The starting design was a nanobody (VHH) modelled against a CRM domain-containing protein from an Opitutae bacterium.

Target sequence: MSYTLTGKDRGRLKSLAKTRPVDLKVGKKGITDNLLSEIRRLIENEPLLKLRLSPDKSLRLEQISELEGKLPVSLIAMVGKTASFLKLDP

Starting binder: QVQLVQSGGGLVQAGGSLRLSCAASVRISDDIWIGWYRQAPGKQRELVADIWGESLINYADSGKGRFTISRDNAKNTVYLQMNRLKPEDTAVYYCHAADLSTTRDRAWGQGTQVTVSS

Here is the predicted structure of the unmutated complex.
Amino acid sequence: MSYTLTGKDRGRLKSLAKTRPVDLKVGKKGITDNLLSEIRRLIENEPLLKLRLSPDKSLRLEQISELEGKLPVSLIAMVGKTASFLKLDP
Amino acid sequence: QVQLVQSGGGLVQAGGSLRLSCAASVRISDDIWIGWYRQAPGKQRELVADIWGESLINYADSGKGRFTISRDNAKNTVYLQMNRLKPEDTAVYYCHAADLSTTRDRAWGQGTQVTVSS
């Protein structure tokens, strides 16, 4: 398993993340157990996840940290209110 | 719409080798992520290996050092070479393709049985 990408592959992932539709939106209740379960189902079969997070930047950064702590994912791009993550595999 | 057709598989004695093939109906570009999964009876489906681009190649611990994923873009085919097979590798193997630029363009192969006898 490798999380180190070539500059070419990293650039391509960031470009895909920029234009890819959002997979899920984090609602007013924040990062709930139901949301985490749905995310786990999504990343089970593919490596890229794009979420729409809080419009509040401070809260959005906290949500990113919480997601990385609770899910096997790493942030690869932020665009506006969205954040894209790459699945960390064992 | 991508369609995946699997071939290979079958019955082999422990220590033997098999190569699984996954052929796509359309061109497999470097932008298409491909993963091989397996599911043994009564167990959850698990990732075995995946490939995207030049550098995103990953192997699960269960097959690391024994399995090799590769692609032949001219033939629109991805392979899983499985060496030194063990009875524990017995499962139905599936290939999965995803166009990472969308949330919809996904496909699974039909599955192929691999049975490793002791």

Residues are numbered sequentially along each chain, not by an antibody scheme, and belong to the binder unless marked as the target's. All structures and effects described here came from computational prediction of the interface, not from measurement.

CDR2 lay along a target helix, with W52 against target D9, R12, L13 and L16, while D31 in CDR1 formed a salt bridge to target R12. W33 rested on the target's N45–P47 loop, and framework residues Y37 and W108 met target E44 and N45, respectively. In CDR3, L100 sat against target P47 and L48, and R106 paired with target E46. Each variant was built on the best design so far, the baseline, and compared with it.

The first variant was T103G, at a CDR3 threonine that leaned on target R20 and P21. It appeared inconsequential for predicted binding and was not kept. Glycine only grazed target R20, D23 and E46, while L100 gained contact with target E46, perhaps offsetting the loss.

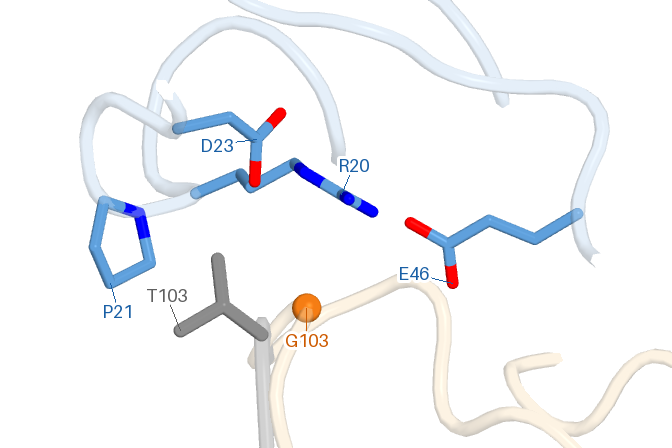
T103G near target R20, P21, D23 and E46, with the old side chain in gray, the new one in orange and target residues in blue. Only one of the repeated predictions is pictured each time, with dashes for its possible hydrogen bonds; the text follows the consensus of the predictions, so the two can differ.

S101A removed the hydroxyl from a CDR3 serine that brushed target L16, R20 and P21. Carrying it, the modelled complex looked as stable as the baseline, which stayed unchanged. Alanine made the same light contacts, suggesting that the hydroxyl contributed little.

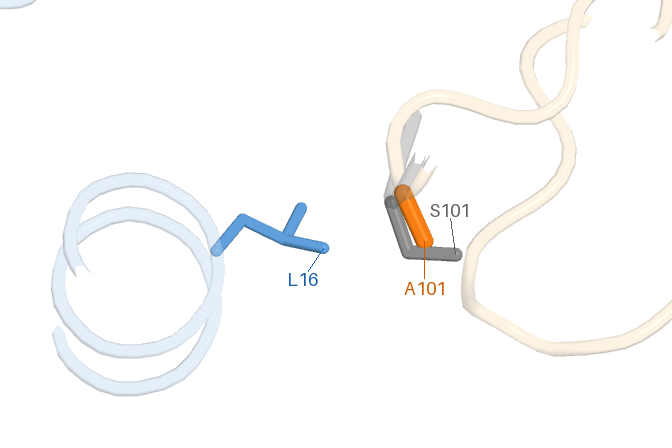
S101A beside target L16.

D50L replaced a CDR2 aspartate that had no steady contact with the target. It amounted to a large upgrade in predicted binding and became the baseline. Leucine settled against target M1 and Y3, and the hydrogen bond from Y37 moved from the backbone of target E44 to N45. W52 lost target L16, and E54 lost a backbone hydrogen bond to target D9. Trading an unpartnered charge for a hydrophobic side chain probably suited the target's greasy N-terminal residues enough to outweigh those losses.

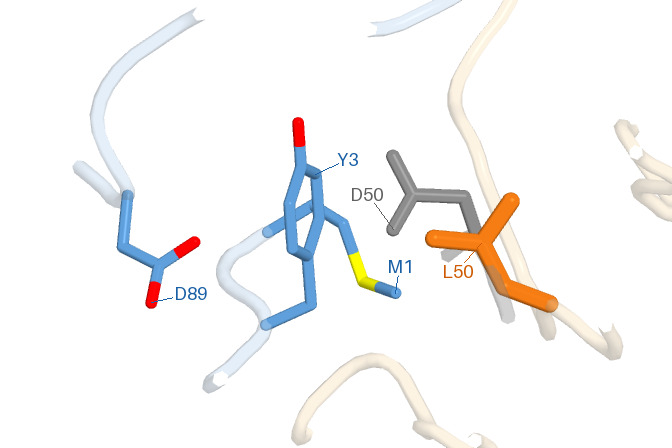
D50L with target M1, Y3 and D89.

L56V shortened a CDR2 leucine that rested on target L5. The computed verdict was an equivalent binder, so leucine stayed. Valine still reached target L5 and also met D9, so a smaller hydrophobic residue seemed sufficient.

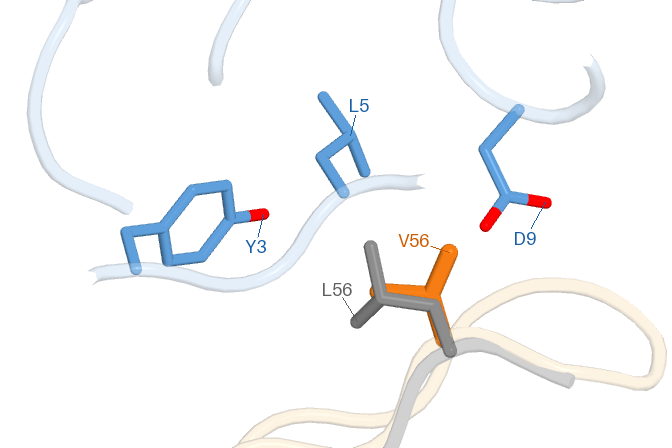
L56V with target Y3, L5 and D9.

W33F altered the CDR1 tryptophan, which now lay against target Y3 and P47. The prediction strongly disfavored complex formation, and the variant was dropped. Phenylalanine touched target E46 and P47 but no longer Y3, and neighboring contacts shifted. The larger indole ring was probably needed to span both target patches.

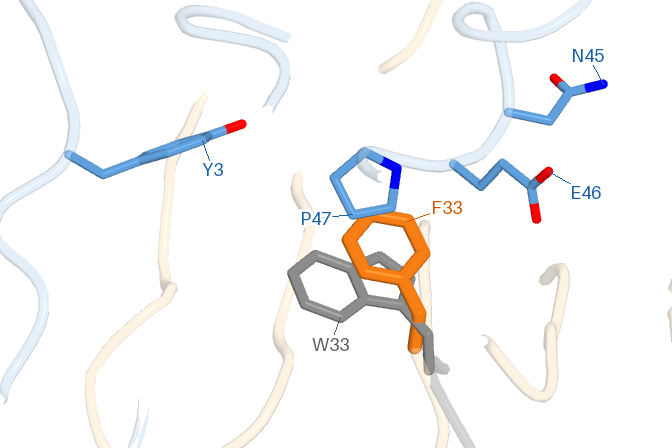
W33F with target Y3, N45, E46 and P47.

R106G removed a CDR3 arginine that formed a salt bridge with target E46 but also sat near the like-charged target R20. This read as a large loss in predicted affinity and was set aside. Glycine made no lasting contact with the target. The salt bridge was apparently worth more than any relief from repulsion, although glycine may also have loosened the loop.

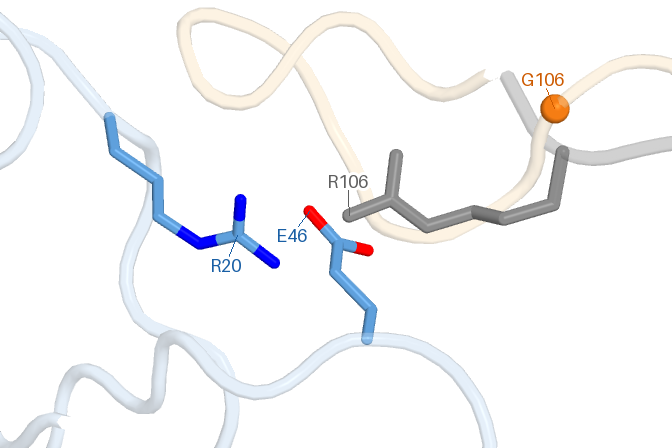
R106G with target R20 and E46.

T103G was tried again, now with D50L present and the threonine against target P21 and D23. It appeared beneficial to predicted binding and joined the baseline. Glycine merely skimmed target R20 and D23, while N58 gained contact with target M1. These contacts did not clearly explain the gain, though a more flexible CDR3 may have let the binder seat better. The same substitution had been neutral earlier, so its value seemed to depend on the background.

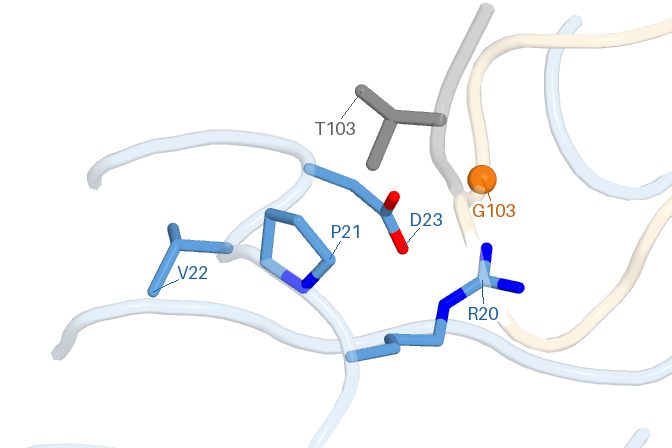
T103G with target R20, P21, V22 and D23.

L100P changed the CDR3 leucine that contacted target L16 and P47 and hydrogen-bonded through its backbone to target R20. With it, the complex was predicted to be far less stable than the baseline, and it was discarded. The binder could not be placed reliably. Proline lacks an amide hydrogen, restricts the backbone and has less reach than leucine, any of which could have upset this contact.

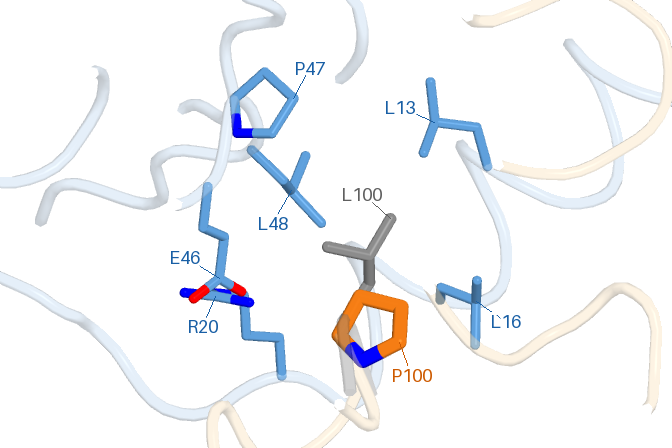
L100P with target L13, L16, R20, E46, P47 and L48.

N58Y replaced a CDR2 asparagine that touched target M1. It counted as an upgrade in predicted binding and was carried forward. Tyrosine lay against target Y3 and P90. Aromatic rings pack well with both tyrosine and proline, and this one probably profited from reaching the two ends of the target chain at once.

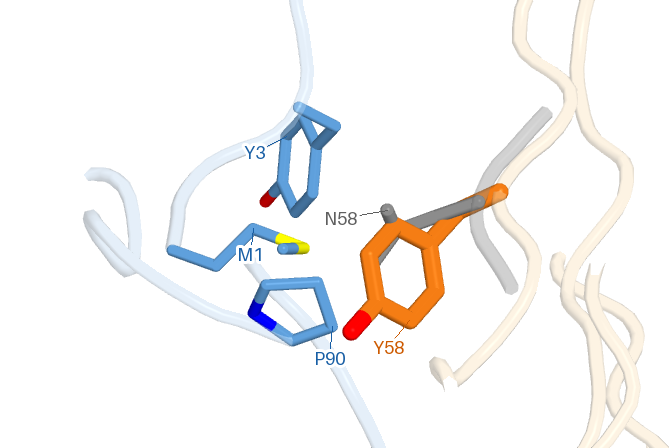
N58Y with target M1, Y3 and P90.

S101W put tryptophan in place of the serine at the edge of target L16, R20 and P21. The computed verdict was a severely impaired binder, and serine was retained. No dependable binding mode emerged. Since alanine had been tolerated, the likely problem was lack of room.

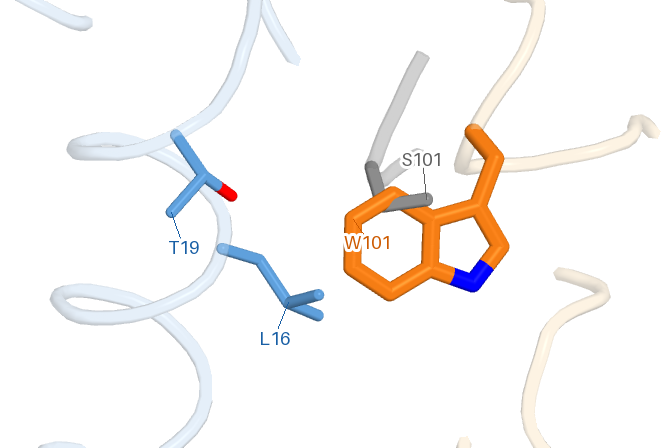
S101W with target L16 and T19.

T102Y enlarged a CDR3 threonine that only just reached target P21. The model indicated that it strongly disfavored complex formation, so it was not adopted. Tyrosine made fuller contact with target P21, which left the loss unexplained by the contacts. Threonine may have mattered more for the loop's shape.

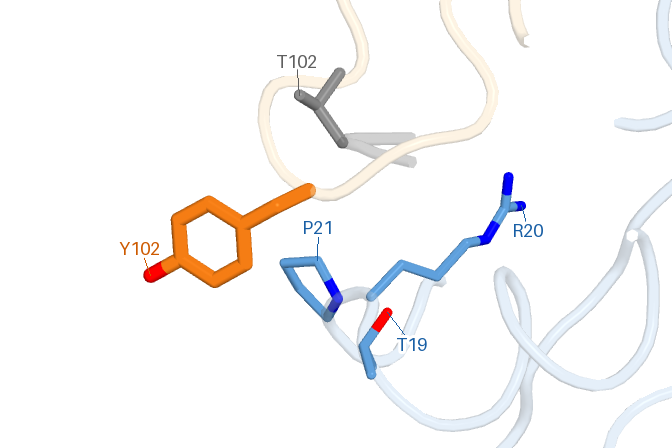
T102Y with target T19, R20 and P21.

H96Y exchanged a CDR3 histidine that sat against target N45. The reading was probably no real difference in predicted affinity, and histidine remained. Tyrosine kept target N45 and added packing and a hydrogen bond with target E46, while W33 and L56 also gained hydrogen bonds. The new polar contacts may only have repaid the cost of displacing water.

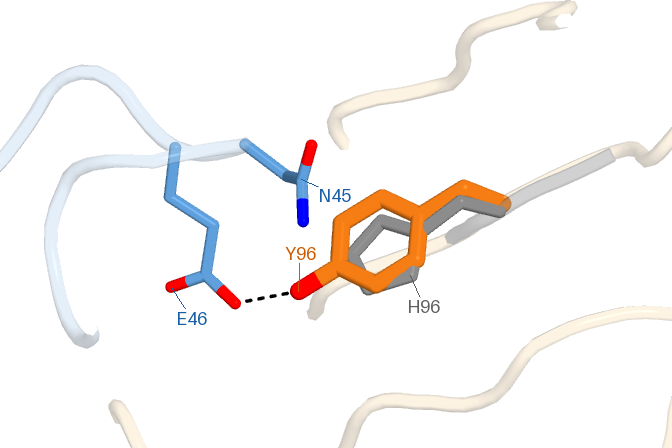
H96Y with target N45 and E46.

T102L returned to the threonine bordering target P21. It appeared highly detrimental to predicted binding and was rejected. Leucine touched target P21 just as lightly, so the contacts again offered no explanation. Both replacements were larger and more hydrophobic than threonine, hinting that the loop preferred a small polar residue here.

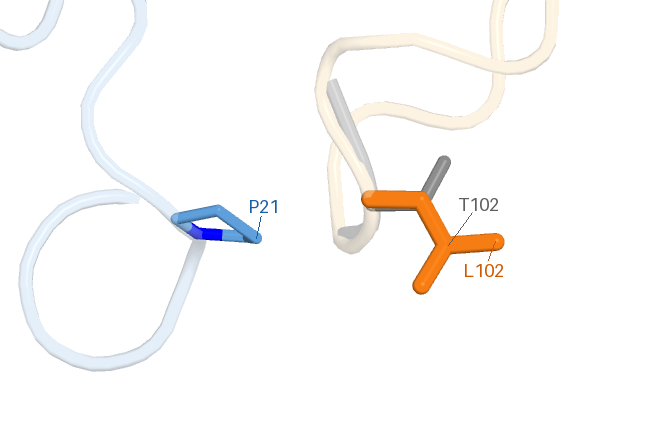
T102L beside target P21.

W33R put a positive charge in place of the tryptophan spanning target Y3 and P47. Carrying it, the modelled complex looked much less stable than the baseline, and tryptophan stayed. The prediction found no convincing placement for the binder. Despite the nearby target E46, arginine presumably could not replace a broad ring surface, in line with the phenylalanine result.

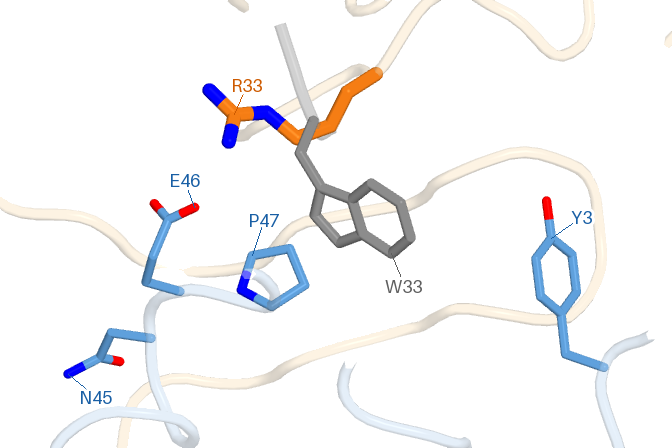
W33R with target Y3, N45, E46 and P47.

W52V shrank the CDR2 tryptophan covering target D9, R12, L13 and L16. It was a major downgrade in predicted binding and went no further. The binder's position became uncertain. Valine was probably too small to cover this helix face, where a flat ring can meet both the leucines and the aliphatic stem of the arginine.

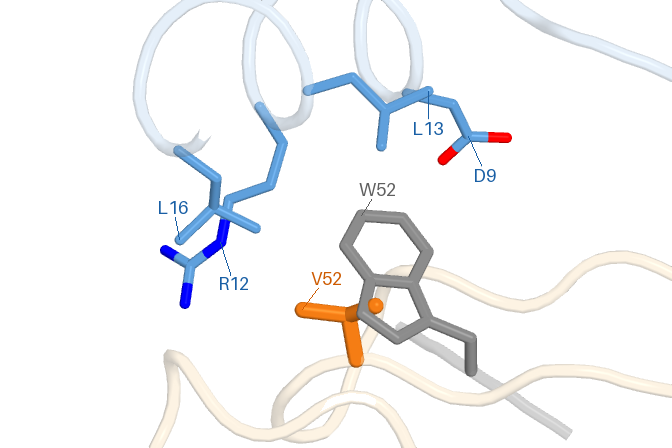
W52V with target D9, R12, L13 and L16.

L100V trimmed the leucine nestled against target L16, P47 and L48, with its backbone bonded to target R20. The computed verdict was an impaired binder, though less so than with proline, and leucine was kept. Valine preserved the same partners and the hydrogen bond, so the contacts alone did not account for the drop. Its shorter side chain may have filled the hydrophobic patch less snugly.

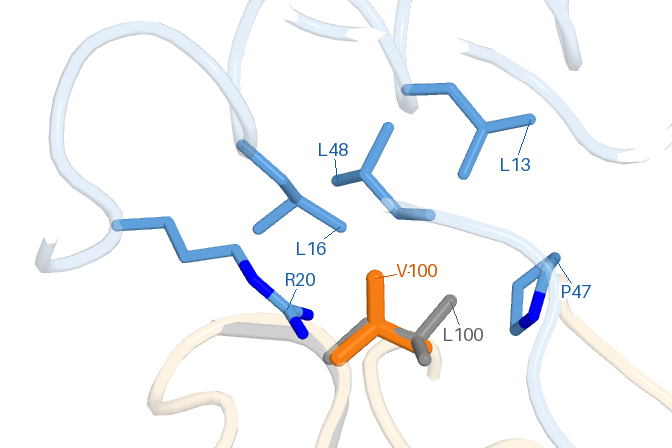
L100V with target L13, L16, R20, P47 and L48.

S101F introduced phenylalanine where serine lightly met target L16, R20 and P21. It was predicted to disfavor complex formation strongly and was left out. As with tryptophan, no trustworthy complex resulted, reinforcing the inference that this position had little spare room.

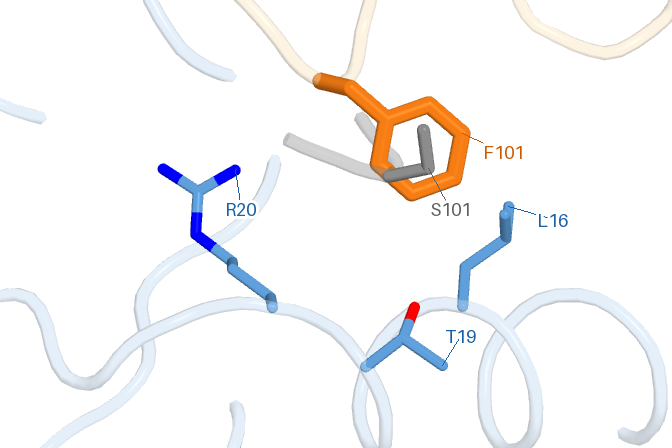
S101F with target L16, T19 and R20.

The best design overall was D50L+N58Y+T103G, with a confidently modelled interface and far better predicted binding than the start.

Final binder: QVQLVQSGGGLVQAGGSLRLSCAASVRISDDIWIGWYRQAPGKQRELVALIWGESLIYYADSGKGRFTISRDNAKNTVYLQMNRLKPEDTAVYYCHAADLSTGRDRAWGQGTQVTVSS

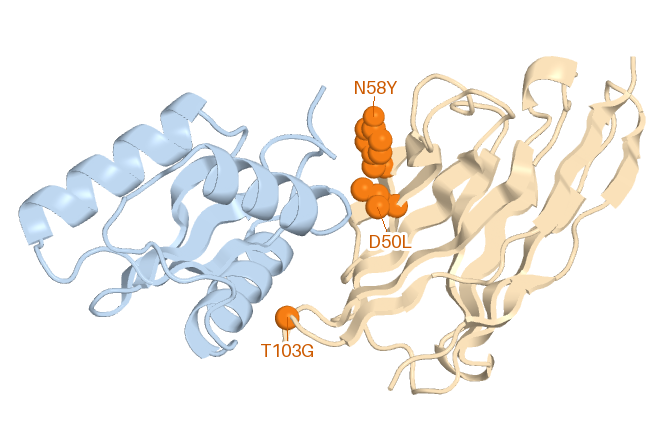
The whole final complex, with the target in pale blue, the binder in pale orange and the side chains that differ from the start as orange spheres.

Taken together, the predictions favored large hydrophobic side chains at the heart of the interface: W33 across target Y3 and P47, W52 on the helix face from target D9 to L16, and L100 against target L16, P47 and L48. R106 supplied a valuable salt bridge to target E46. D31 pairing with target R12, and Y37 and W108 meeting target N45, were present in the final model but untested.

The gains near the target's termini came from an aromatic residue at binder position 58 and from leucine in place of aspartate at 50, although L50 was not among the final model's steady contacts. Glycine at 103 helped only once D50L was present, while valine at 56 and tyrosine at 96 were tolerated without benefit. The predictions argued against shrinking or replacing the central tryptophans and leucine, removing the arginine at 106, or adding bulk at 101 and 102, where small side chains fared best.